Mutating a minibinder against a DUF192 domain-containing protein

The target is a DUF192 domain-containing protein from a Planctomycetota bacterium.

Target sequence: MRRSYRVVLVALMTGWNLMQAGCGPTAPNPLDELGTVDLTIKDRAFRLWIADDYQERLRGLMFVTAEQMAPLPDGTERGMIFVFDHEQQMSFWMKNTIIPLDIAYLDSDGVVLSMYTMIPLDTRVDQYPSREPARFAIEVNAQVFSDIGLNEGDRIEIPSSLLKP

Starting binder sequence: PPFPFPLDKLSPEEKERFRKEGKLPEEFLEDLPKPGEGFSEKDYYKEKDEDYRKIFKKKNLFESDEAIKEYFEERMKLN

Predicted complex (target, then binder):
Amino acid sequence: MRRSYRVVLVALMTGWNLMQAGCGPTAPNPLDELGTVDLTIKDRAFRLWIADDYQERLRGLMFVTAEQMAPLPDGTERGMIFVFDHEQQMSFWMKNTIIPLDIAYLDSDGVVLSMYTMIPLDTRVDQYPSREPARFAIEVNAQVFSDIGLNEGDRIEIPSSLLKP
Amino acid sequence: PPFPFPLDKLSPEEKERFRKEGKLPEEFLEDLPKPGEGFSEKDYYKEKDEDYRKIFKKKNLFESDEAIKEYFEERMKLN
Repeated sequence: MRRSYRVVLVALMTGWNLMQAGCGPTAPNPLDELGTVDLTIKDRAFRLWIADDYQERLRGLMFVTAEQMAPLPDGTERGMIFVFDHEQQMSFWMKNTIIPLDIAYLDSDGVVLSMYTMIPLDTRVDQYPSREPARFAIEVNAQVFSDIGLNEGDRIEIPSSLLKP
Repeated sequence: PPFPFPLDKLSPEEKERFRKEGKLPEEFLEDLPKPGEGFSEKDYYKEKDEDYRKIFKKKNLFESDEAIKEYFEERMKLN
């Protein structure tokens, strides 16, 4: 049976461990442990971190800063691709996510199903639903998808390495 | 990031609780990222104020300029 989380327990956990173990199990988002994939979307280059297991997806871009998400010197955009093993109805939230993001939800063929710009720290759980079953989601800096003219119904070519069941 | 529970299995009360508390059950918390040493949400949003306001207005994310102001006041806890 799953336990309900309590505010008192969270305060106790943060109080004693953080004072002593400054870099231990409470380390920042471990983006450098993730693989990346290069994609071209429209005429823009992207280098996306890959979140392809439950814990990587759960962490997402939590506490990633605008500086960490800045384009590379050659203009290559950064972001994250969330990879699932099958199409499923889903919703994203912006818990602990301190930068504004664009999201595109994709089906198994890489077709854009829905898109949103998401408000930092928005913990409403039902504001950014895929609307249709999605297998991938791509998060990038806000405005990037609209700036490149990405629309629902467009197809993004997904590297075959991400298509495994 | 993806919200880890099926929305169709949550009551309106459970959705509101997640919205208000912004927290997951205890068994998921130990692996979540935490702010880097020295991070202050207030100071970060002070620094990003102009850039984020431009995005919020351009993308029409709020109903009004007043709603945007309230958003920043809450994030910076200004009164």

All structures and binding outcomes here are computed predictions, with none measured by experiment.

(1) Here isoleucine in place of the binder's Leu29 and arginine in place of its Leu61 lower predicted binding relative to the template, the best design so far. Ile29 gains contact with target Leu58, but Arg61 gives up the leucine's packing against target Thr117 and Ile119. A charged side chain may suit that largely nonpolar patch poorly, though the mutations are not tested separately.

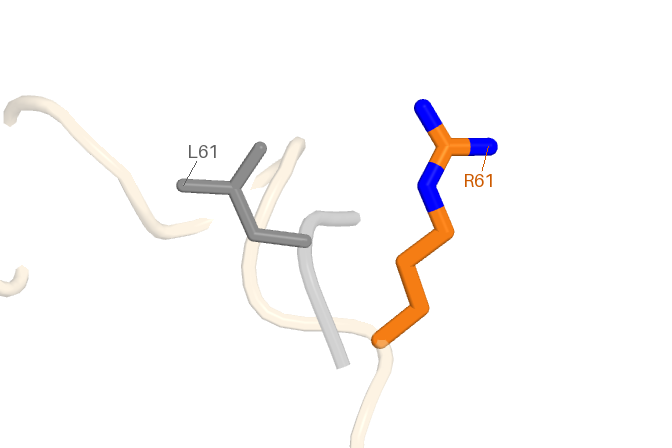
Arginine in place of binder Leu61, with no target residue near enough to draw; close-ups show old side chains in gray, new ones in orange and target residues in blue. These views use one predicted model apiece and draw its polar contacts as dashes; some don't hold up in repeat predictions, and the text doesn't count them.

(2) Predicted affinity with glutamine in place of Ile55 and tyrosine in place of Phe56 stands far below the template's. In the binder's third helix, Ile55 rests on target Pro100 and Gln143, and Phe56 on target Pro120. Both replacements add polar groups, which proline rings may accommodate poorly, but the variant's pose is too uncertain to show the cause.

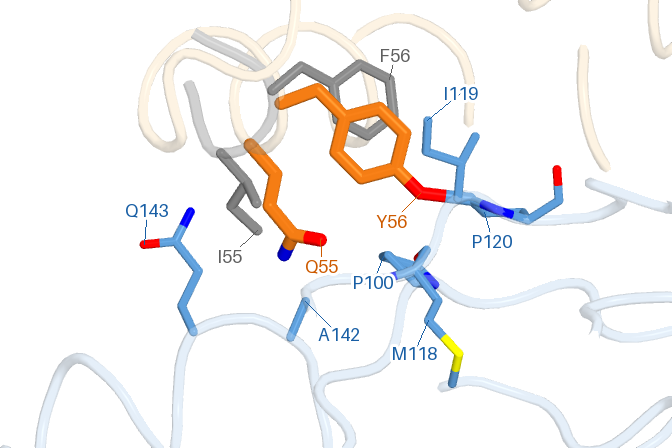
Glutamine and tyrosine in place of binder Ile55 and Phe56, with target Pro100, Pro120 and Gln143.

(3) With arginine in place of Phe3 and methionine in place of Lys34, affinity is estimated to be much lower than the template's. Binder Lys34 only grazes the target, whereas Phe3 lies against target Trp93 and Val125 and hydrogen-bonds to target Ser91, backbone to backbone. Trading this ring for a charge is the likelier problem, although no reliable pose emerges to confirm it.

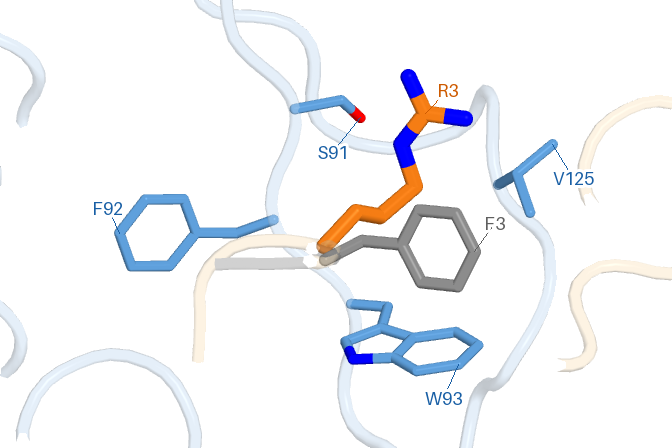
Arginine in place of binder Phe3, with target Ser91, Trp93 and Val125.

(4) For the variant with phenylalanine in place of Pro2 and proline in place of Gly36, predicted affinity rises. Binder Phe2 keeps the proline's contacts with target Arg57, Phe84 and Phe92, exchanges target Phe82 for Met90, and forms a backbone hydrogen bond with Arg57. Unlike proline, it has a backbone NH to donate. Binder Pro36 settles against target Phe63 and may stiffen its own loop. Either mutation could be responsible, and both enter the template.

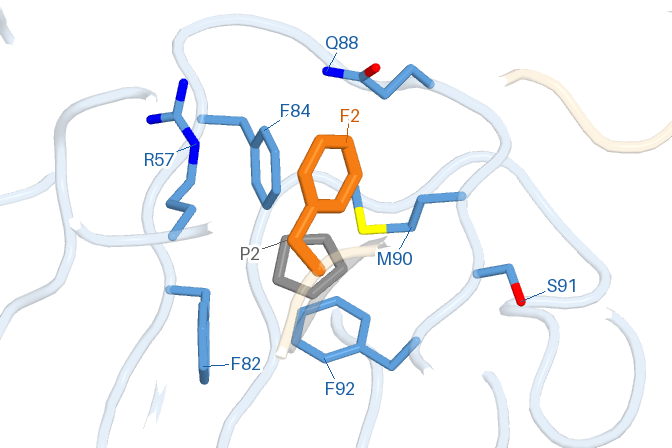
Phenylalanine in place of binder Pro2, with target Arg57, Phe84, Met90 and Phe92.

(5) With glutamate in place of Leu29 and phenylalanine in place of Glu41, binding is predicted to be enhanced. Binder Glu41 touches only target Leu121, while Phe41 also reaches target Phe63 and Ile98, a hydrophobic group better suited to a ring than to a carboxylate. Binder Glu29 brushes target Lys95, where the leucine has no lasting contact. The new packing is a plausible but unseparated cause, and both mutations carry forward.

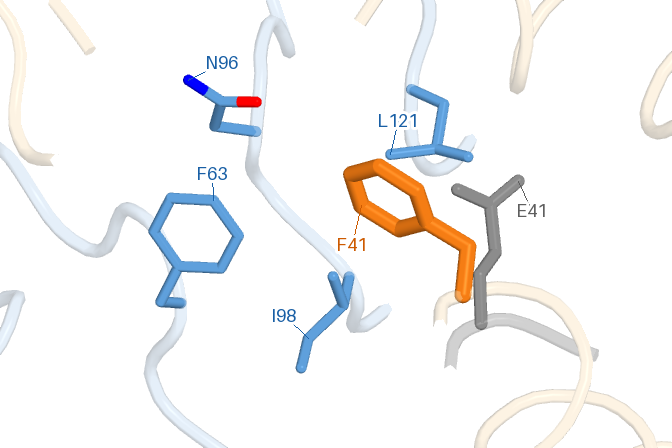
Phenylalanine in place of binder Glu41, with target Phe63, Ile98 and Leu121.

(6) Binding is next computed for isoleucine in place of Phe18, and the result is a gain over the template. Both side chains, in the binder's first helix, meet target Trp93 and Val125, so an aromatic ring appears unnecessary here. Elsewhere, binder Lys58 gains a salt bridge with target Asp147 while some loop contacts come and go. The contacts do not clearly explain the gain. Ile18 joins the template.

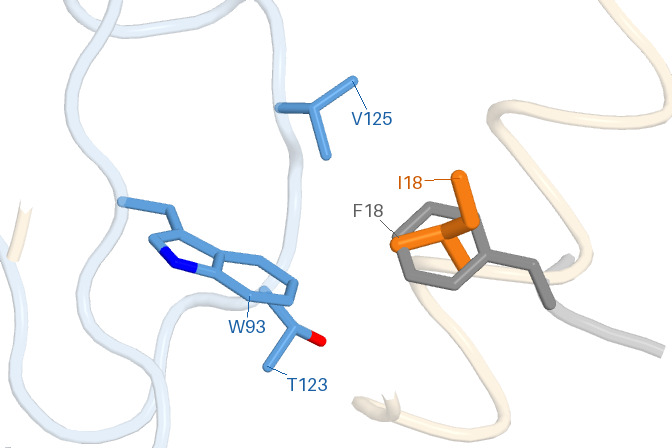
Isoleucine in place of binder Phe18, with target Trp93 and Val125.

(7) Here glycine in place of Pro1 and phenylalanine in place of Tyr71 keep predicted binding about steady. Binder Gly1 retains the backbone hydrogen bond with target Trp93 but loses the proline's packing on it and on target Met62 and Met94. Binder Phe71, lacking a hydroxyl, loses hydrogen bonds to the backbone of target Pro120 and Asp122, yet packs against target Ile119 and Pro120. These losses seem tolerable together. The template is unchanged.

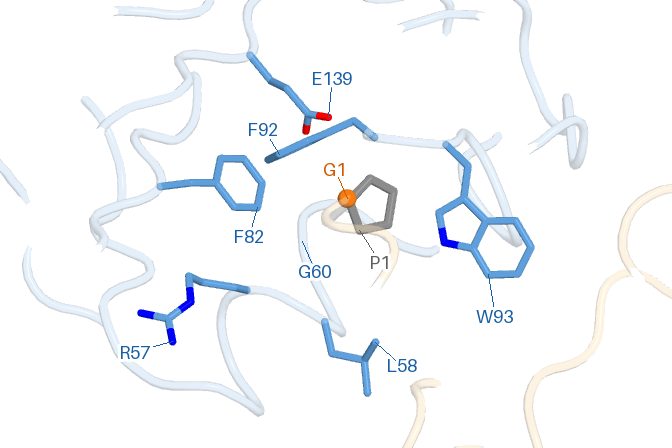
Glycine in place of binder Pro1, with target Arg57, Leu58 and Trp93.

(8) Predicted affinity with phenylalanine in place of Pro1 stands below the template's. The ring keeps target Met62 and Trp93, leaves Met94, and reaches Leu58, Arg59 and Lys95, while the binder backbone adds a hydrogen bond to target Glu139. The wider contact does not explain the loss. One possibility is that this site accommodates a bulky residue only with strain.

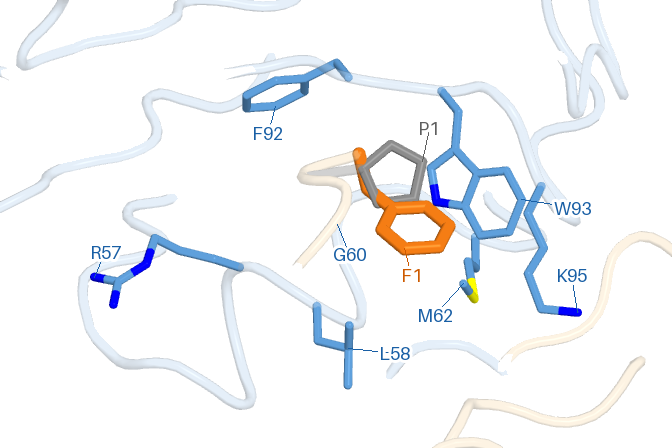
Phenylalanine in place of binder Pro1, with target Leu58, Met62, Trp93 and Lys95.

(9) With lysine in place of Glu30, affinity is estimated to be close to the template's. Neither side chain at this position in the binder's second helix holds a contact with the target, which probably explains why reversing the charge matters little. Glu30 stays.

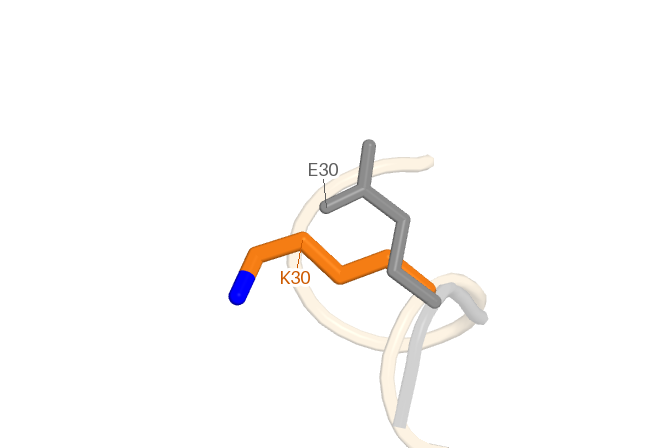
Lysine in place of binder Glu30, with no target residue near enough to draw.

(10) For the variant with leucine in place of Asp31 and tyrosine in place of Phe72, predicted affinity falls. Binder Asp31 skims target Gln55 and Arg59, and Leu31 packs on Gln55, a polar partner with little to offer a hydrophobic side chain. In the binder's fourth helix, Tyr72 shifts from target Pro120 to Leu121. The salt bridge between binder Lys15 and target Asp126 also disappears. Either mutation might account for the decline.

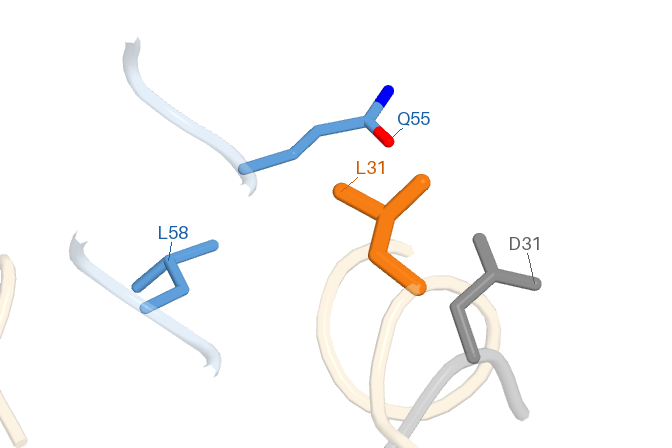
Leucine in place of binder Asp31, with target Gln55 and Leu58.

(11) With histidine in place of Phe2 and glutamine in place of Asn79, binding is expected to be maintained. Binder His2 loses target Met90 but preserves the backbone hydrogen bond with target Arg57 and the packing on Arg57, Phe84 and Phe92. A smaller, more polar ring therefore seems sufficient. Binder residue 79 is marginal to the interface in either form. Neither mutation is kept.

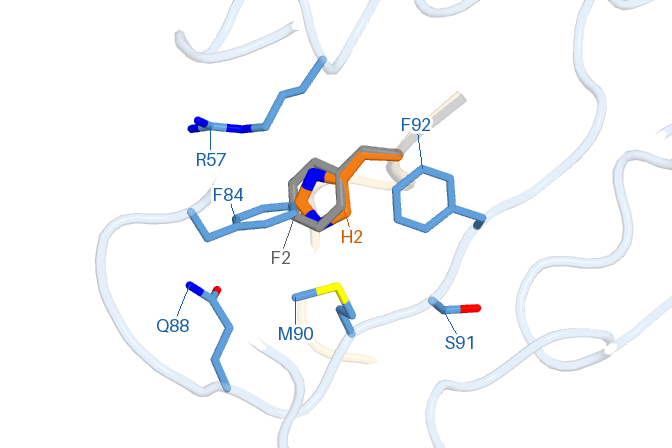
Histidine in place of binder Phe2, with target Arg57, Phe84, Met90 and Phe92.

(12) Binding is next modelled for tyrosine in place of Phe28, and the result is parity with the template. Both binder rings lie against target Tyr54 and Leu58. The added hydroxyl finds no hydrogen-bond partner on the target, suggesting that the ring does the work. Phe28 remains.

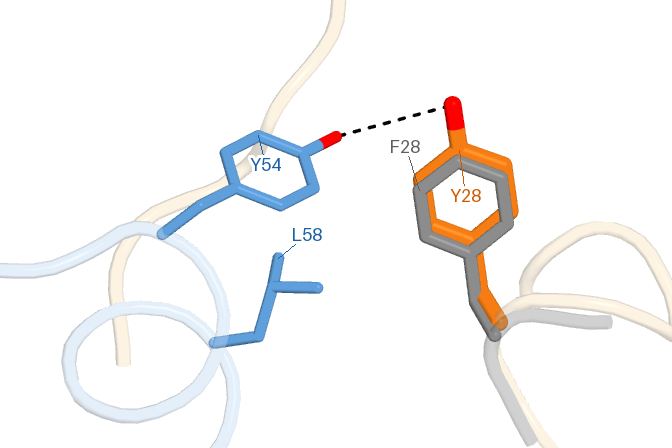
Tyrosine in place of binder Phe28, with target Tyr54 and Leu58.

(13) Here phenylalanine in place of Leu7 leaves predicted binding about the same. This binder loop residue still touches target Ser91, Val125 and Asp126, and now extends to Met90 and Pro129. There appears to be room for the larger side chain but little reward, and the template keeps Leu7.

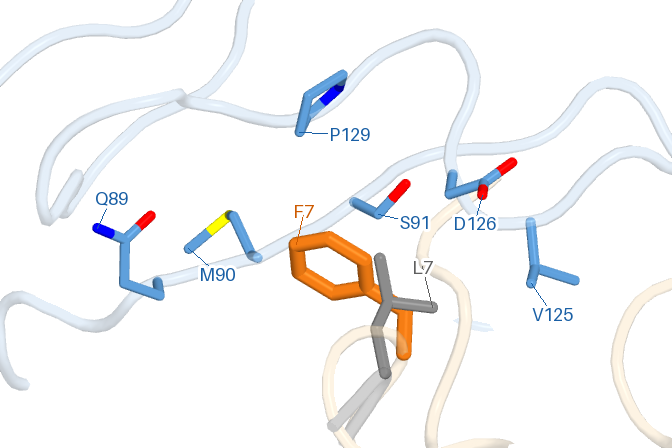
Phenylalanine in place of binder Leu7, with target Met90, Ser91, Val125, Asp126 and Pro129.

(14) Predicted affinity with proline in place of Phe28 and alanine in place of Arg75 stands below the template's. Binder Pro28 loses the packing on target Tyr54 and Leu58 and may distort its helix. Binder Ala75 still touches target Leu121 but cannot make the arginine's hydrogen bonds to that residue's backbone and to target Thr123. Both losses could contribute.

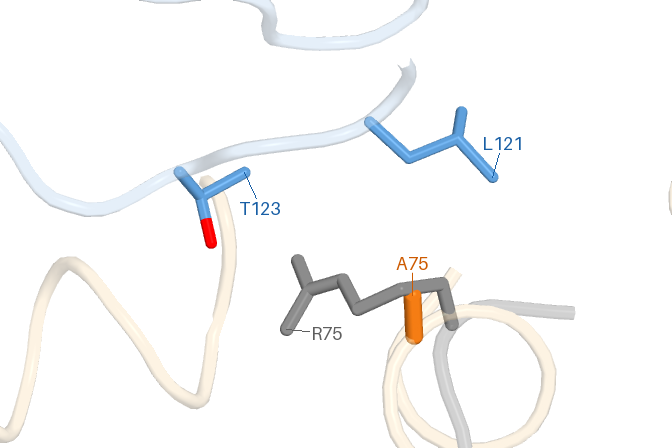
Alanine in place of binder Arg75, with target Leu121 and Thr123.

(15) With tyrosine in place of Pro1 and leucine in place of Lys48, affinity is estimated to be far lower than the template's. Binder Tyr1 makes the same contacts as Phe1 in variant 8, while Leu48 forfeits the salt bridge with target Glu67. Binder Phe2 and Tyr45 also lose hydrogen bonds to the backbone of target Arg57 and Ile98, respectively. The missing charge pair may compound the cost of a bulky first residue, but their shares are unknown.

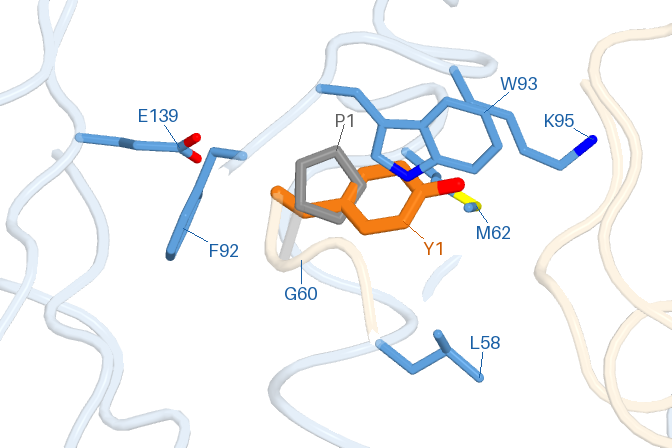
Tyrosine in place of binder Pro1, with target Leu58, Met62, Trp93, Lys95 and Glu139.

(16) For the variant with phenylalanine in place of both Pro1 and Tyr45, predicted affinity falls. Binder Phe1 sits as in variant 8. Binder Phe45 keeps its packing on target Ile98, Pro120 and Leu121 but loses the hydrogen bond to the Ile98 backbone, which binder Tyr52 now makes. Since Phe1 alone already lowers predicted binding, the value of the Tyr45 hydroxyl remains unclear.

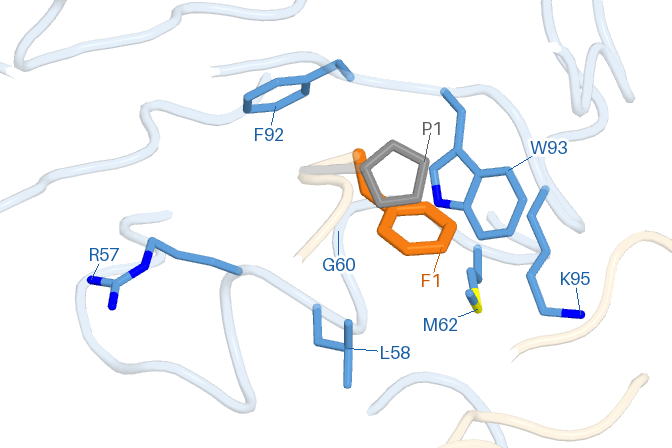
Phenylalanine in place of binder Pro1, with target Leu58, Met62, Trp93 and Lys95.

The best design overall is variant 6, which carries Phe2, Ile18, Glu29, Pro36 and Phe41. It has a confidently modelled interface and is predicted to bind far better than the starting design.

Final binder sequence: PFFPFPLDKLSPEEKERIRKEGKLPEEFEEDLPKPPEGFSFKDYYKEKDEDYRKIFKKKNLFESDEAIKEYFEERMKLN

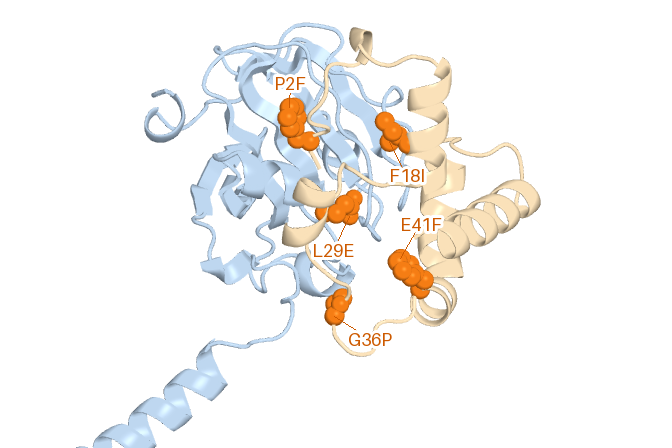
The final complex, with the target in pale blue, the binder in pale orange and side chains that differ from the start as orange spheres.

Against this target, the predictions favor a binder whose first three residues form backbone hydrogen bonds with target Trp93, Arg57 and Ser91. They favor a small residue at binder position 1, an aromatic ring at 2 against target Phe84 and Phe92, and phenylalanine at 3 with isoleucine at 18 over target Trp93 and Val125. Either phenylalanine or tyrosine at binder position 28 serves to cover target Tyr54 and Leu58.

Further along, the favored design places binder Pro36 on target Phe63 and binder Phe41 across target Phe63, Ile98 and Leu121. Hydrophobic side chains at binder positions 55, 56, 61 and 72 line the surface around target Gln143, Ile119 and Pro120. Binder Glu29 and Lys48 form salt bridges with target Lys95 and Glu67, and binder Arg75 hydrogen-bonds to target Leu121 and Thr123.

The predictions argue most directly against a large ring at binder position 1. With less certainty, because these mutations come in pairs, they also disfavor arginine at 3 or 61, more polar side chains at 55 and 56, proline at 28, leucine at 31, tyrosine at 72, and removing Lys48 or Arg75.